# Side-chain swaps in an antibody Fv against a DUF3297 family protein

The target is a DUF3297 family protein from Burkholderiales.

Target sequence: MNGTTQLPPLPDRLSIDPRSPHHVAAVFEHDVGIRLNDKERQDVEEYCISEGWIKVPAGKTLDRKGHPLLIKLKGKVEAFYR

Starting Fv, numbered sequentially along each chain: VH: EVQLQESGPSLVKPSQTLSLTCSVTGDPDDRDTWSWIRKFPGNKLEYMGYIDYKGFTLYHPSLKSRISITRDTSKNQYYLQLNSVTTEDTATYYCASEYDGVWGAGTTVTVSS VL: DIVLTQSPATLSVTPGDSVSLSCRASQSIFGKLHWYQQKSHESPRLLIKYVYALASGIPSRFSGSGSGTDFTLSINSVETEDFGMYFCQQSLRVLRTFGGGTKLEIK

Here is the predicted structure of the unmutated complex.
Amino acid sequence: MNGTTQLPPLPDRLSIDPRSPHHVAAVFEHDVGIRLNDKERQDVEEYCISEGWIKVPAGKTLDRKGHPLLIKLKGKVEAFYR
Amino acid sequence: EVQLQESGPSLVKPSQTLSLTCSVTGDPDDRDTWSWIRKFPGNKLEYMGYIDYKGFTLYHPSLKSRISITRDTSKNQYYLQLNSVTTEDTATYYCASEYDGVWGAGTTVTVSS
Amino acid sequence: DIVLTQSPATLSVTPGDSVSLSCRASQSIFGKLHWYQQKSHESPRLLIKYVYALASGIPSRFSGSGSGTDFTLSINSVETEDFGMYFCQQSLRVLRTFGGGTKLEIK
Repeated sequence: MNGTTQLPPLPDRLSIDPRSPHHVAAVFEHDVGIRLNDKERQDVEEYCISEGWIKVPAGKTLDRKGHPLLIKLKGKVEAFYR
Repeated sequence: EVQLQESGPSLVKPSQTLSLTCSVTGDPDDRDTWSWIRKFPGNKLEYMGYIDYKGFTLYHPSLKSRISITRDTSKNQYYLQLNSVTTEDTATYYCASEYDGVWGAGTTVTVSS
Repeated sequence: DIVLTQSPATLSVTPGDSVSLSCRASQSIFGKLHWYQQKSHESPRLLIKYVYALASGIPSRFSGSGSGTDFTLSINSVETEDFGMYFCQQSLRVLRTFGGGTKLEIK
């Protein structure tokens, strides 16, 4: 058996927001990429593969705490390590 | 309103462990994330890592082998431990609230024999 | 790894001048760009969130612009209290990175 450290499996649902129950810190020690409908996006805040959506900022709109409002975009979602 | 204050030794010898405390007062958000950032001589900033409200941590890859961020939520205190320091760890250390964007006043740590 | 490059390294100006500070990202960061000010002997102070939004208590002479990889912090009519370091920071990645800073100094 080799001594190579394995990458953690990418979960079905993942958020970059540490406040989210779907945030998995170990995954973010690595560089994660997301595709929606086979086109990579780099503005993804959260994804769910089984439900087929990503959440991205809704333009320049911020909430009362100064954080971006998010919108859900539906489609085929793939997650990968770079 | 939230206020942060770092405390700890100002001088640490090489190979020792640097230990700092971040004390949070005011009205912190229950789901905030607390980070440590340091500023080197020459004004370069390095994001060292964070601890989230669930106690999970994420560390800068260059520090992962020797850094530990912990907390005591009953005291609203967050701790930085940096093992095996060298003179290159001489910096001003800050804690910060990620959600509110507020930083502490900073504490300068010199690593010298 | 997302590298933020700030230019110039130093700006020497007279109070009343208007200035622009540049921050360029090694890849698109989709408006996840923030500006901090740090005066001598003070902690960093958040100036601007998400490219455009002034943080609480920040004077209107400060403004931000840009998109994608190119961002600018503008100060209209610099006041003596504005001298100090300015840093940009990206939040696209969970592991934040900062620019190298621009020193705004009196001429």

All structures and effects described here are computed predictions, plausible but not confirmed by measurement.

## 1. VH E98F

VH E98F, in CDR-H3, is predicted to stabilize the complex. The glutamate has no lasting contact with the target, whereas the phenylalanine rests against target P18. Aromatic rings pair well with proline, and that new nonpolar contact probably accounts for the gain. Next door, VH Y99 trades target K65 for D17, while VH Y50 reaches target A25. The swap enters the parent sequence.

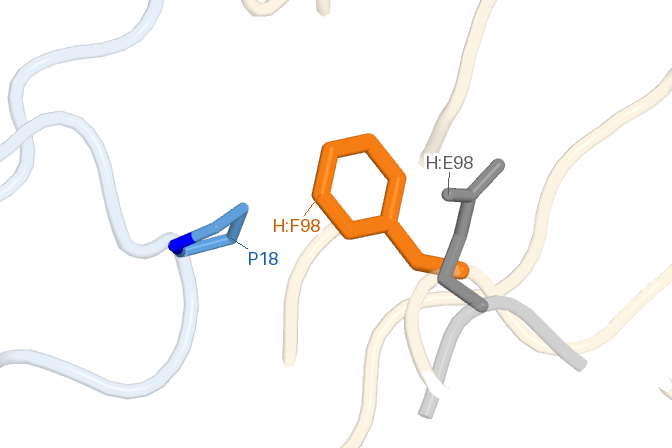
VH E98F beside target P18, with the old side chain in gray, the new one in orange and the target in blue. Dashes in these pictures mark polar contacts in a single prediction; the text counts only contacts that most of the models share.

## 2. VL R93S

The CDR-L3 swap VL R93S gives a poorer predicted binder. The arginine forms a salt bridge with target D31, though it also lies near the like charge of target R82. Serine is too short and too neutral to replace that bridge, and the variant cannot be placed on the target with confidence. The attraction seems to be worth more than the repulsion costs, and R93 stays.

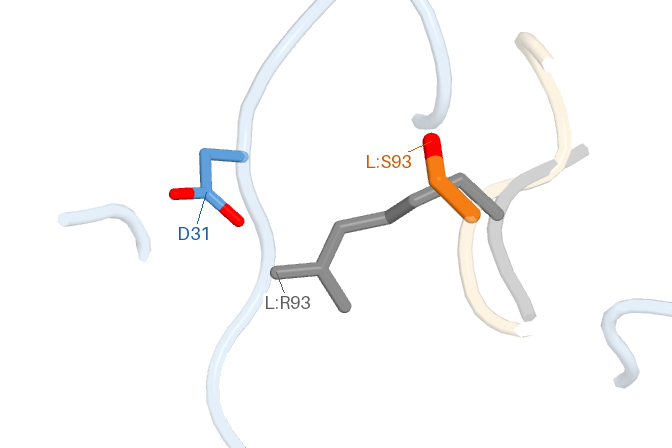
VL R93S with target D31.

## 3. VH K54R/VL G31D/VL R93K

Together, VH K54R/VL G31D/VL R93K bring a predicted gain. In CDR-H2, VH K54 hydrogen-bonds to the backbone of target P21 and H23, and the arginine bonds to the backbone of S20 instead. VL D31, in CDR-L1, just grazes target K60, where glycine had no regular contact. VL K93 keeps the salt bridge to target D31 without the close approach to target R82.

Relief of that repulsion could help, but no swap is isolated, so the credit cannot be assigned. All three pass into the parent sequence.

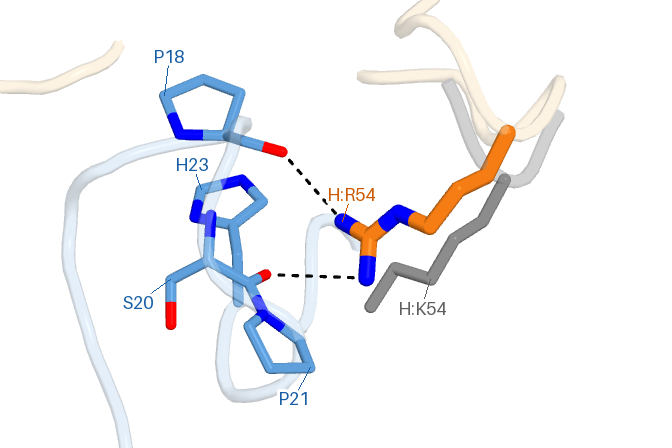
VH K54R with target P18, S20, P21 and H23.

## 4. VL Y50N

VL Y50N is predicted to be deleterious. The CDR-L2 tyrosine lies against target L62 and P68, a nonpolar patch well suited to a broad ring. The smaller, polar asparagine holds no contact there, and the Fv adopts a different pose. This suggests that the ring helps set the orientation of the binder, and the tyrosine is retained.

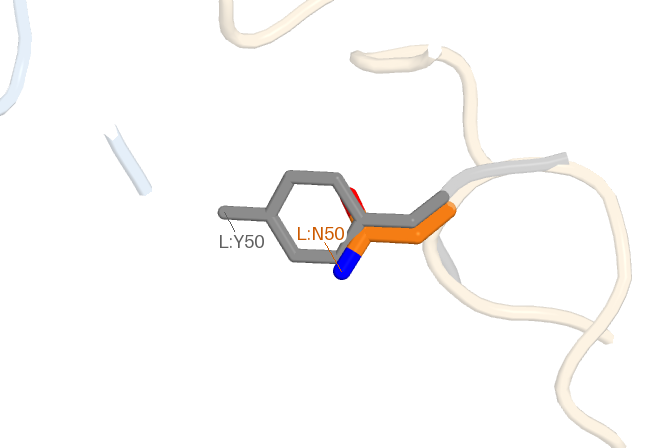
VL Y50N, with the old binder overlaid on the new pose and no target residue near enough to draw.

## 5. VH T57A

VH T57A is predicted to be roughly neutral. Threonine and alanine both only brush target A25 from CDR-H2, so the threonine hydroxyl appears to contribute little. Neighboring VH L58 picks up a contact with target E29 without any clear benefit. The parent sequence is unchanged.

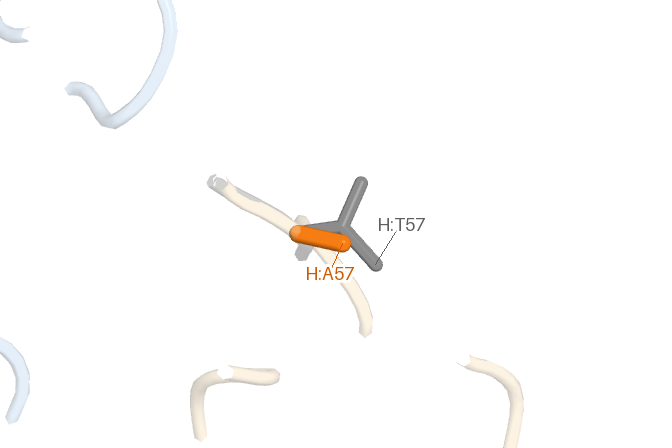
VH T57A, with no target residue close enough to be shown.

## 6. VH L58W

A large predicted loss follows from VH L58W. This CDR-H2 leucine sits against A25 and F28 on a target helix. With tryptophan there is no reliable docking arrangement, so its contacts cannot be read. The indole may simply be too bulky for the space that leucine fills. The swap is dropped.

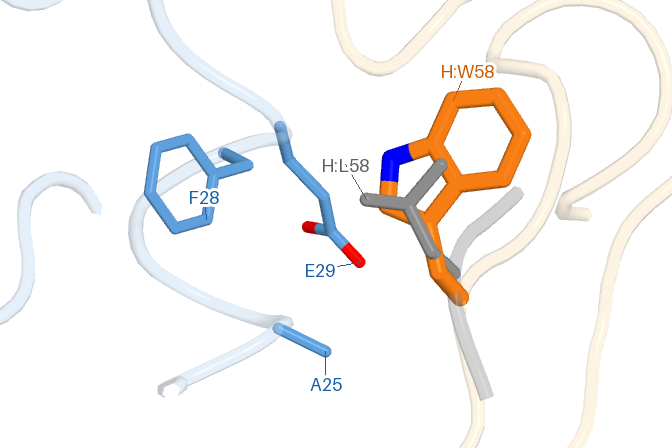
VH L58W with target A25, F28 and E29.

## 7. VH L58N

VH L58N is predicted to destabilize the complex severely. Asparagine is close to leucine in size, but it offers a polar amide to the nonpolar side chains of target A25 and F28. Again the placement of the Fv is uncertain. A similar size is apparently not enough without hydrophobic character, and the parent keeps L58.

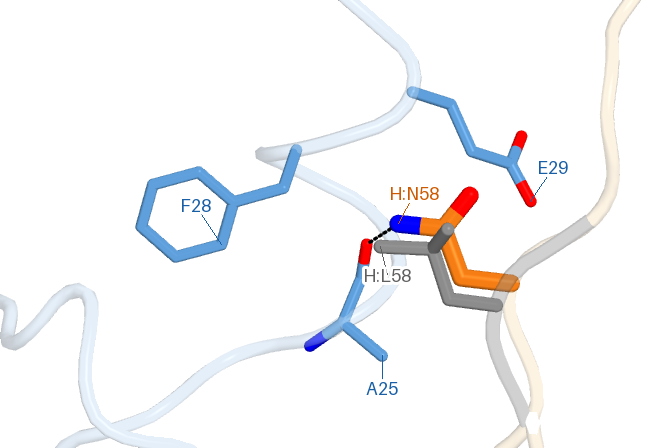
VH L58N with target A25, F28 and E29.

## 8. VL V94L

VL V94L makes a better predicted binder. The CDR-L3 valine already contacts target I16, H23 and F28, and leucine keeps these while extending to P18. The longer side chain probably fills this largely hydrophobic hollow more completely. Around it, VH L58 shifts from target A25 toward E29, and VH Y99 loses touch with target P18. L94 joins the parent sequence.

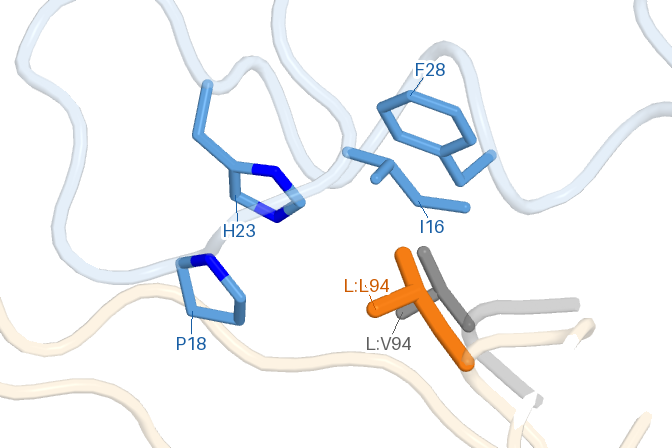
VL V94L with target I16, P18, H23 and F28.

## 9. VH L58V

VH L58V is a much poorer predicted binder. In the current parent, the leucine leans on target F28 and E29. Valine is also hydrophobic, but it is shorter and branches nearer the backbone, and it yields no trustworthy pose. With tryptophan and asparagine also disfavored, the site seems to need the reach and shape of leucine as well as its nonpolar surface. L58 remains.

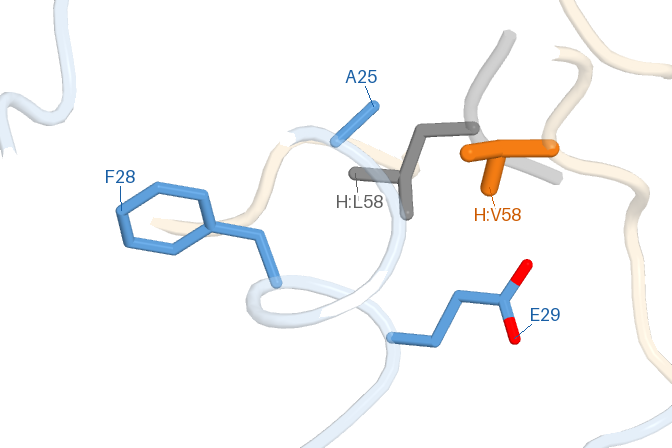
VH L58V with target A25, F28 and E29.

## 10. VH D52L

VH D52L is predicted to be strongly deleterious. The CDR-H2 aspartate makes only glancing contact with target P18 and H23. Leucine makes no persistent contact, and the Fv settles in another pose. Such light contacts hardly explain the size of the loss, though the aspartate may help shape its own loop. It stays in the parent sequence.

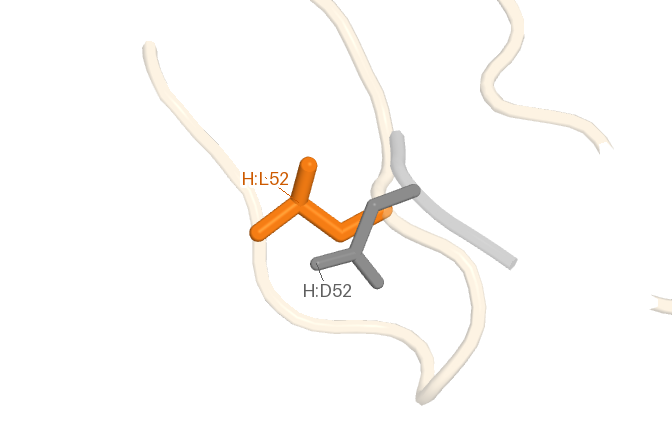
VH D52L, with the old binder superposed on the new pose and no target residue within drawing range.

## 11. VH Y99D/VL F30H/VL A53W

The combination VH Y99D/VL F30H/VL A53W produces a large predicted loss. VH Y99 hydrogen-bonds to target D17 and the backbone of R19, and also lies along R19. Aspartate only skims target R19 and H67, and the salt bridge from VH D29 to R19 disappears. In CDR-L1, VL H30 keeps the phenylalanine's contact with target Q42 but not with D43.

In CDR-L2, VL W53 does more than alanine, which scarcely reaches target L62: it covers K60 and L62 and bonds to the K60 backbone. Those additions do not rescue the variant, although the separate effects cannot be untangled here. None of the swaps is kept.

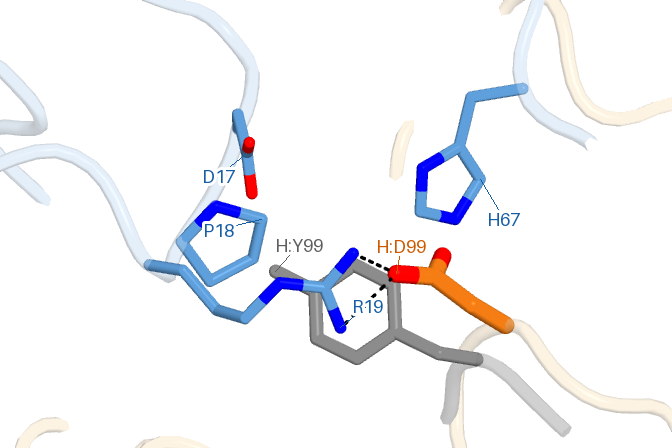
VH Y99D with target D17, P18, R19 and H67.

## 12. VL L94W

VL L94W is predicted to destabilize the complex markedly. Leucine touches target I16, P18, H23 and F28. Tryptophan keeps only F28, adding a hydrogen bond to its backbone, while VH Y99 loses its bond to the target R19 backbone. The indole is probably too large for the hollow that suits leucine better than valine. The parent keeps L94.

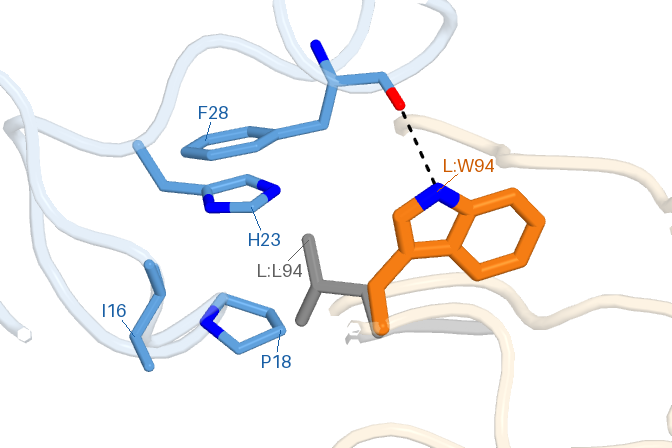
VL L94W with target I16, P18, H23 and F28.

## 13. VH Y99W

With VH Y99W, the Fv becomes a far poorer predicted binder. Tryptophan spreads over target D17, P18, R19 and H67, but it makes neither the tyrosine's hydrogen bond to D17 nor the one to the R19 backbone. A broader contact surface seems a poor exchange for well-placed polar bonds on this loop. Y99 is retained.

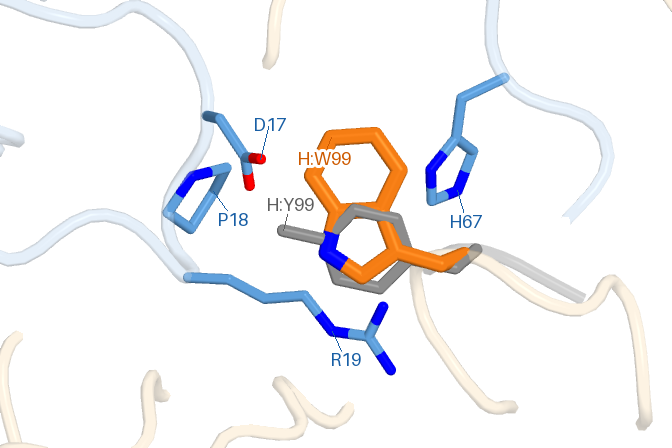
VH Y99W with target D17, P18, R19 and H67.

## 14. VH T33V

VH T33V is predicted to be beneficial. Both residues sit in CDR-H1 at the very edge of contact with target P18, and nearby VH R31 gains a backbone hydrogen bond to target R19. Valine has a methyl in place of the threonine hydroxyl, which may suit the proline's surroundings or settle the loop, but its own contacts do not explain the gain. V33 is carried into the parent sequence.

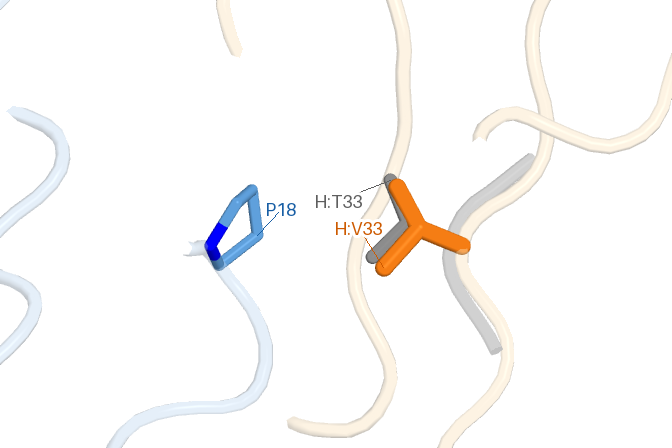
VH T33V with target P18.

## 15. VH Y99D

On its own, VH Y99D gives a predicted loss. The aspartate forms a salt bridge with target R19, but gives up the tyrosine's hydrogen bonds to target D17 and the R19 backbone. CDR-H1 also loosens its hold on R19: VH D32 loses its salt bridge, and VH R31 loses a backbone hydrogen bond and its close packing.

The new charge pair thus seems to displace an existing one. As with tryptophan, the tyrosine's bonding pattern goes unreplaced, and the swap is set aside.

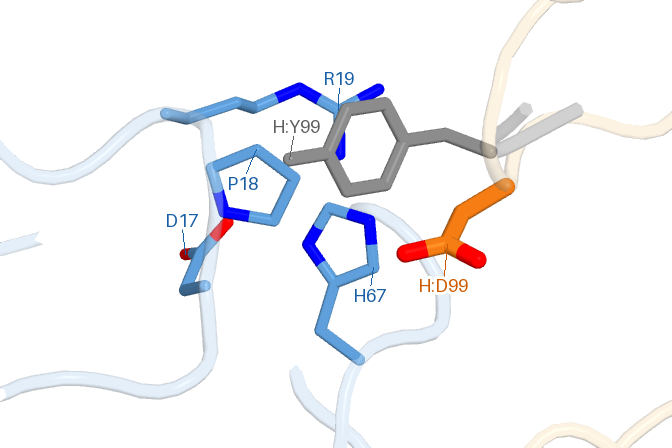
VH Y99D with target D17, P18, R19 and H67.

## 16. VH D52N

VH D52N is predicted to destabilize the complex. Asparagine engages the target more than the lightly touching aspartate does, resting on P18 and bonding to its backbone. However, VH R31 loses its hydrogen bonds and packing with target R19. Both asparagine and leucine remove the negative charge, so the carboxylate may help organize the surrounding binder loops, with the polar amide the closer substitute. D52 stays.

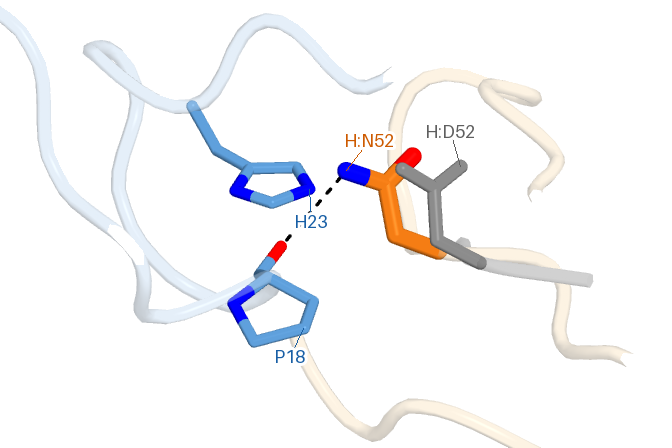
VH D52N with target P18 and H23.

## 17. VH D100L

VH D100L incurs a heavy predicted loss. Neither residue at this CDR-H3 position has a sustained contact with the target. Even so, VH Y99 and VH R31 each lose a hydrogen bond to target R19, and R31 no longer lies against it. The effect looks indirect, perhaps because the aspartate supports the loop shape that presents Y99. The parent sequence is left as it is.

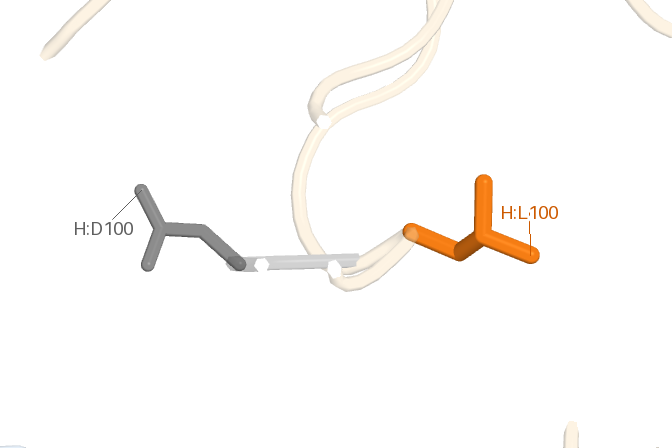
VH D100L, with the old binder overlaid on the new pose and no target residue near enough to appear.

## 18. VL L94D

VL L94D is predicted to be highly deleterious. Aspartate hydrogen-bonds to target H23 but abandons the leucine's contacts with I16, P18 and F28. VH R31 and VH Y99 also lose hydrogen bonds to target R19. Putting a charge in a mostly nonpolar hollow probably costs more than the new bond returns, so leucine remains.

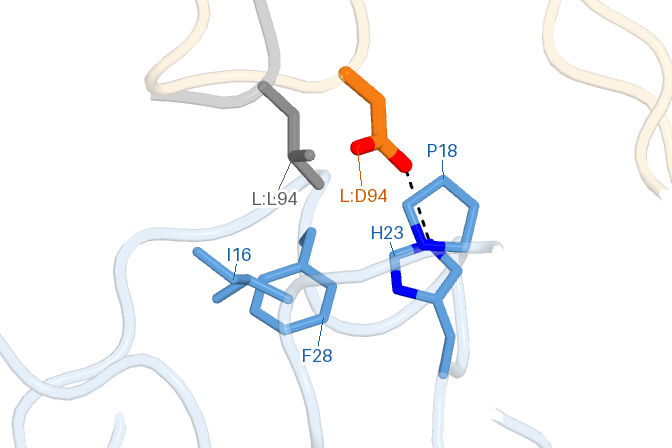
VL L94D with target I16, P18, H23 and F28.

## The final design

The best design is the parent sequence from variant 14, carrying VH T33V/K54R/E98F and VL G31D/R93K/V94L. It is a far better predicted binder than the starting Fv, and its interface is modelled with confidence.

Final sequence: VH: EVQLQESGPSLVKPSQTLSLTCSVTGDPDDRDVWSWIRKFPGNKLEYMGYIDYRGFTLYHPSLKSRISITRDTSKNQYYLQLNSVTTEDTATYYCASFYDGVWGAGTTVTVSS VL: DIVLTQSPATLSVTPGDSVSLSCRASQSIFDKLHWYQQKSHESPRLLIKYVYALASGIPSRFSGSGSGTDFTLSINSVETEDFGMYFCQQSLKLLRTFGGGTKLEIK

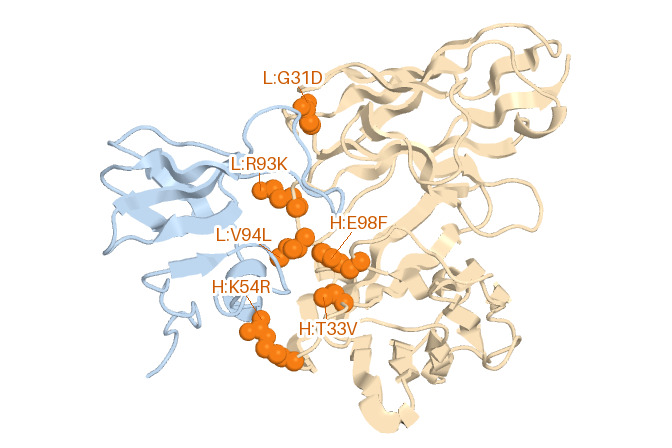
The final complex, with the target in pale blue, the binder in pale orange and the side chains that differ from the start as orange spheres.

## What this target wants from a binder

The predictions favor a close fit around the target loop from I16 to H23. Target P18 suits aromatic neighbors, here VH F98 and VH Y50, with valine preferred to threonine at nearby VH 33. Target R19 is held by VH R31, D32, Y53 and Y99, while VH R54 bonds to the loop's backbone. At VH 99, tyrosine is favored over tryptophan and aspartate, probably because it both packs and hydrogen-bonds.

The nonpolar surface around target F28 favors leucine at both VL 94 and VH 58, where the smaller, larger and polar alternatives tried all fare worse. Target L62 and P68 favor the ring of VL Y50 over a small amide, and a positive side chain at VL 93 is favored opposite target D31. The interface also includes salt bridges from VL K32 to target E45 and VH K64 to target E29, and aromatic contacts from VL F30 and Y52, none of them tested alone.

The predictions argue against tryptophan at the leucine sites, charge in the hydrophobic hollow, and new contacts that come at the expense of the bonds to target R19. They also favor leaving VH D52 and D100 in place, even though these aspartates have little or no contact with the target.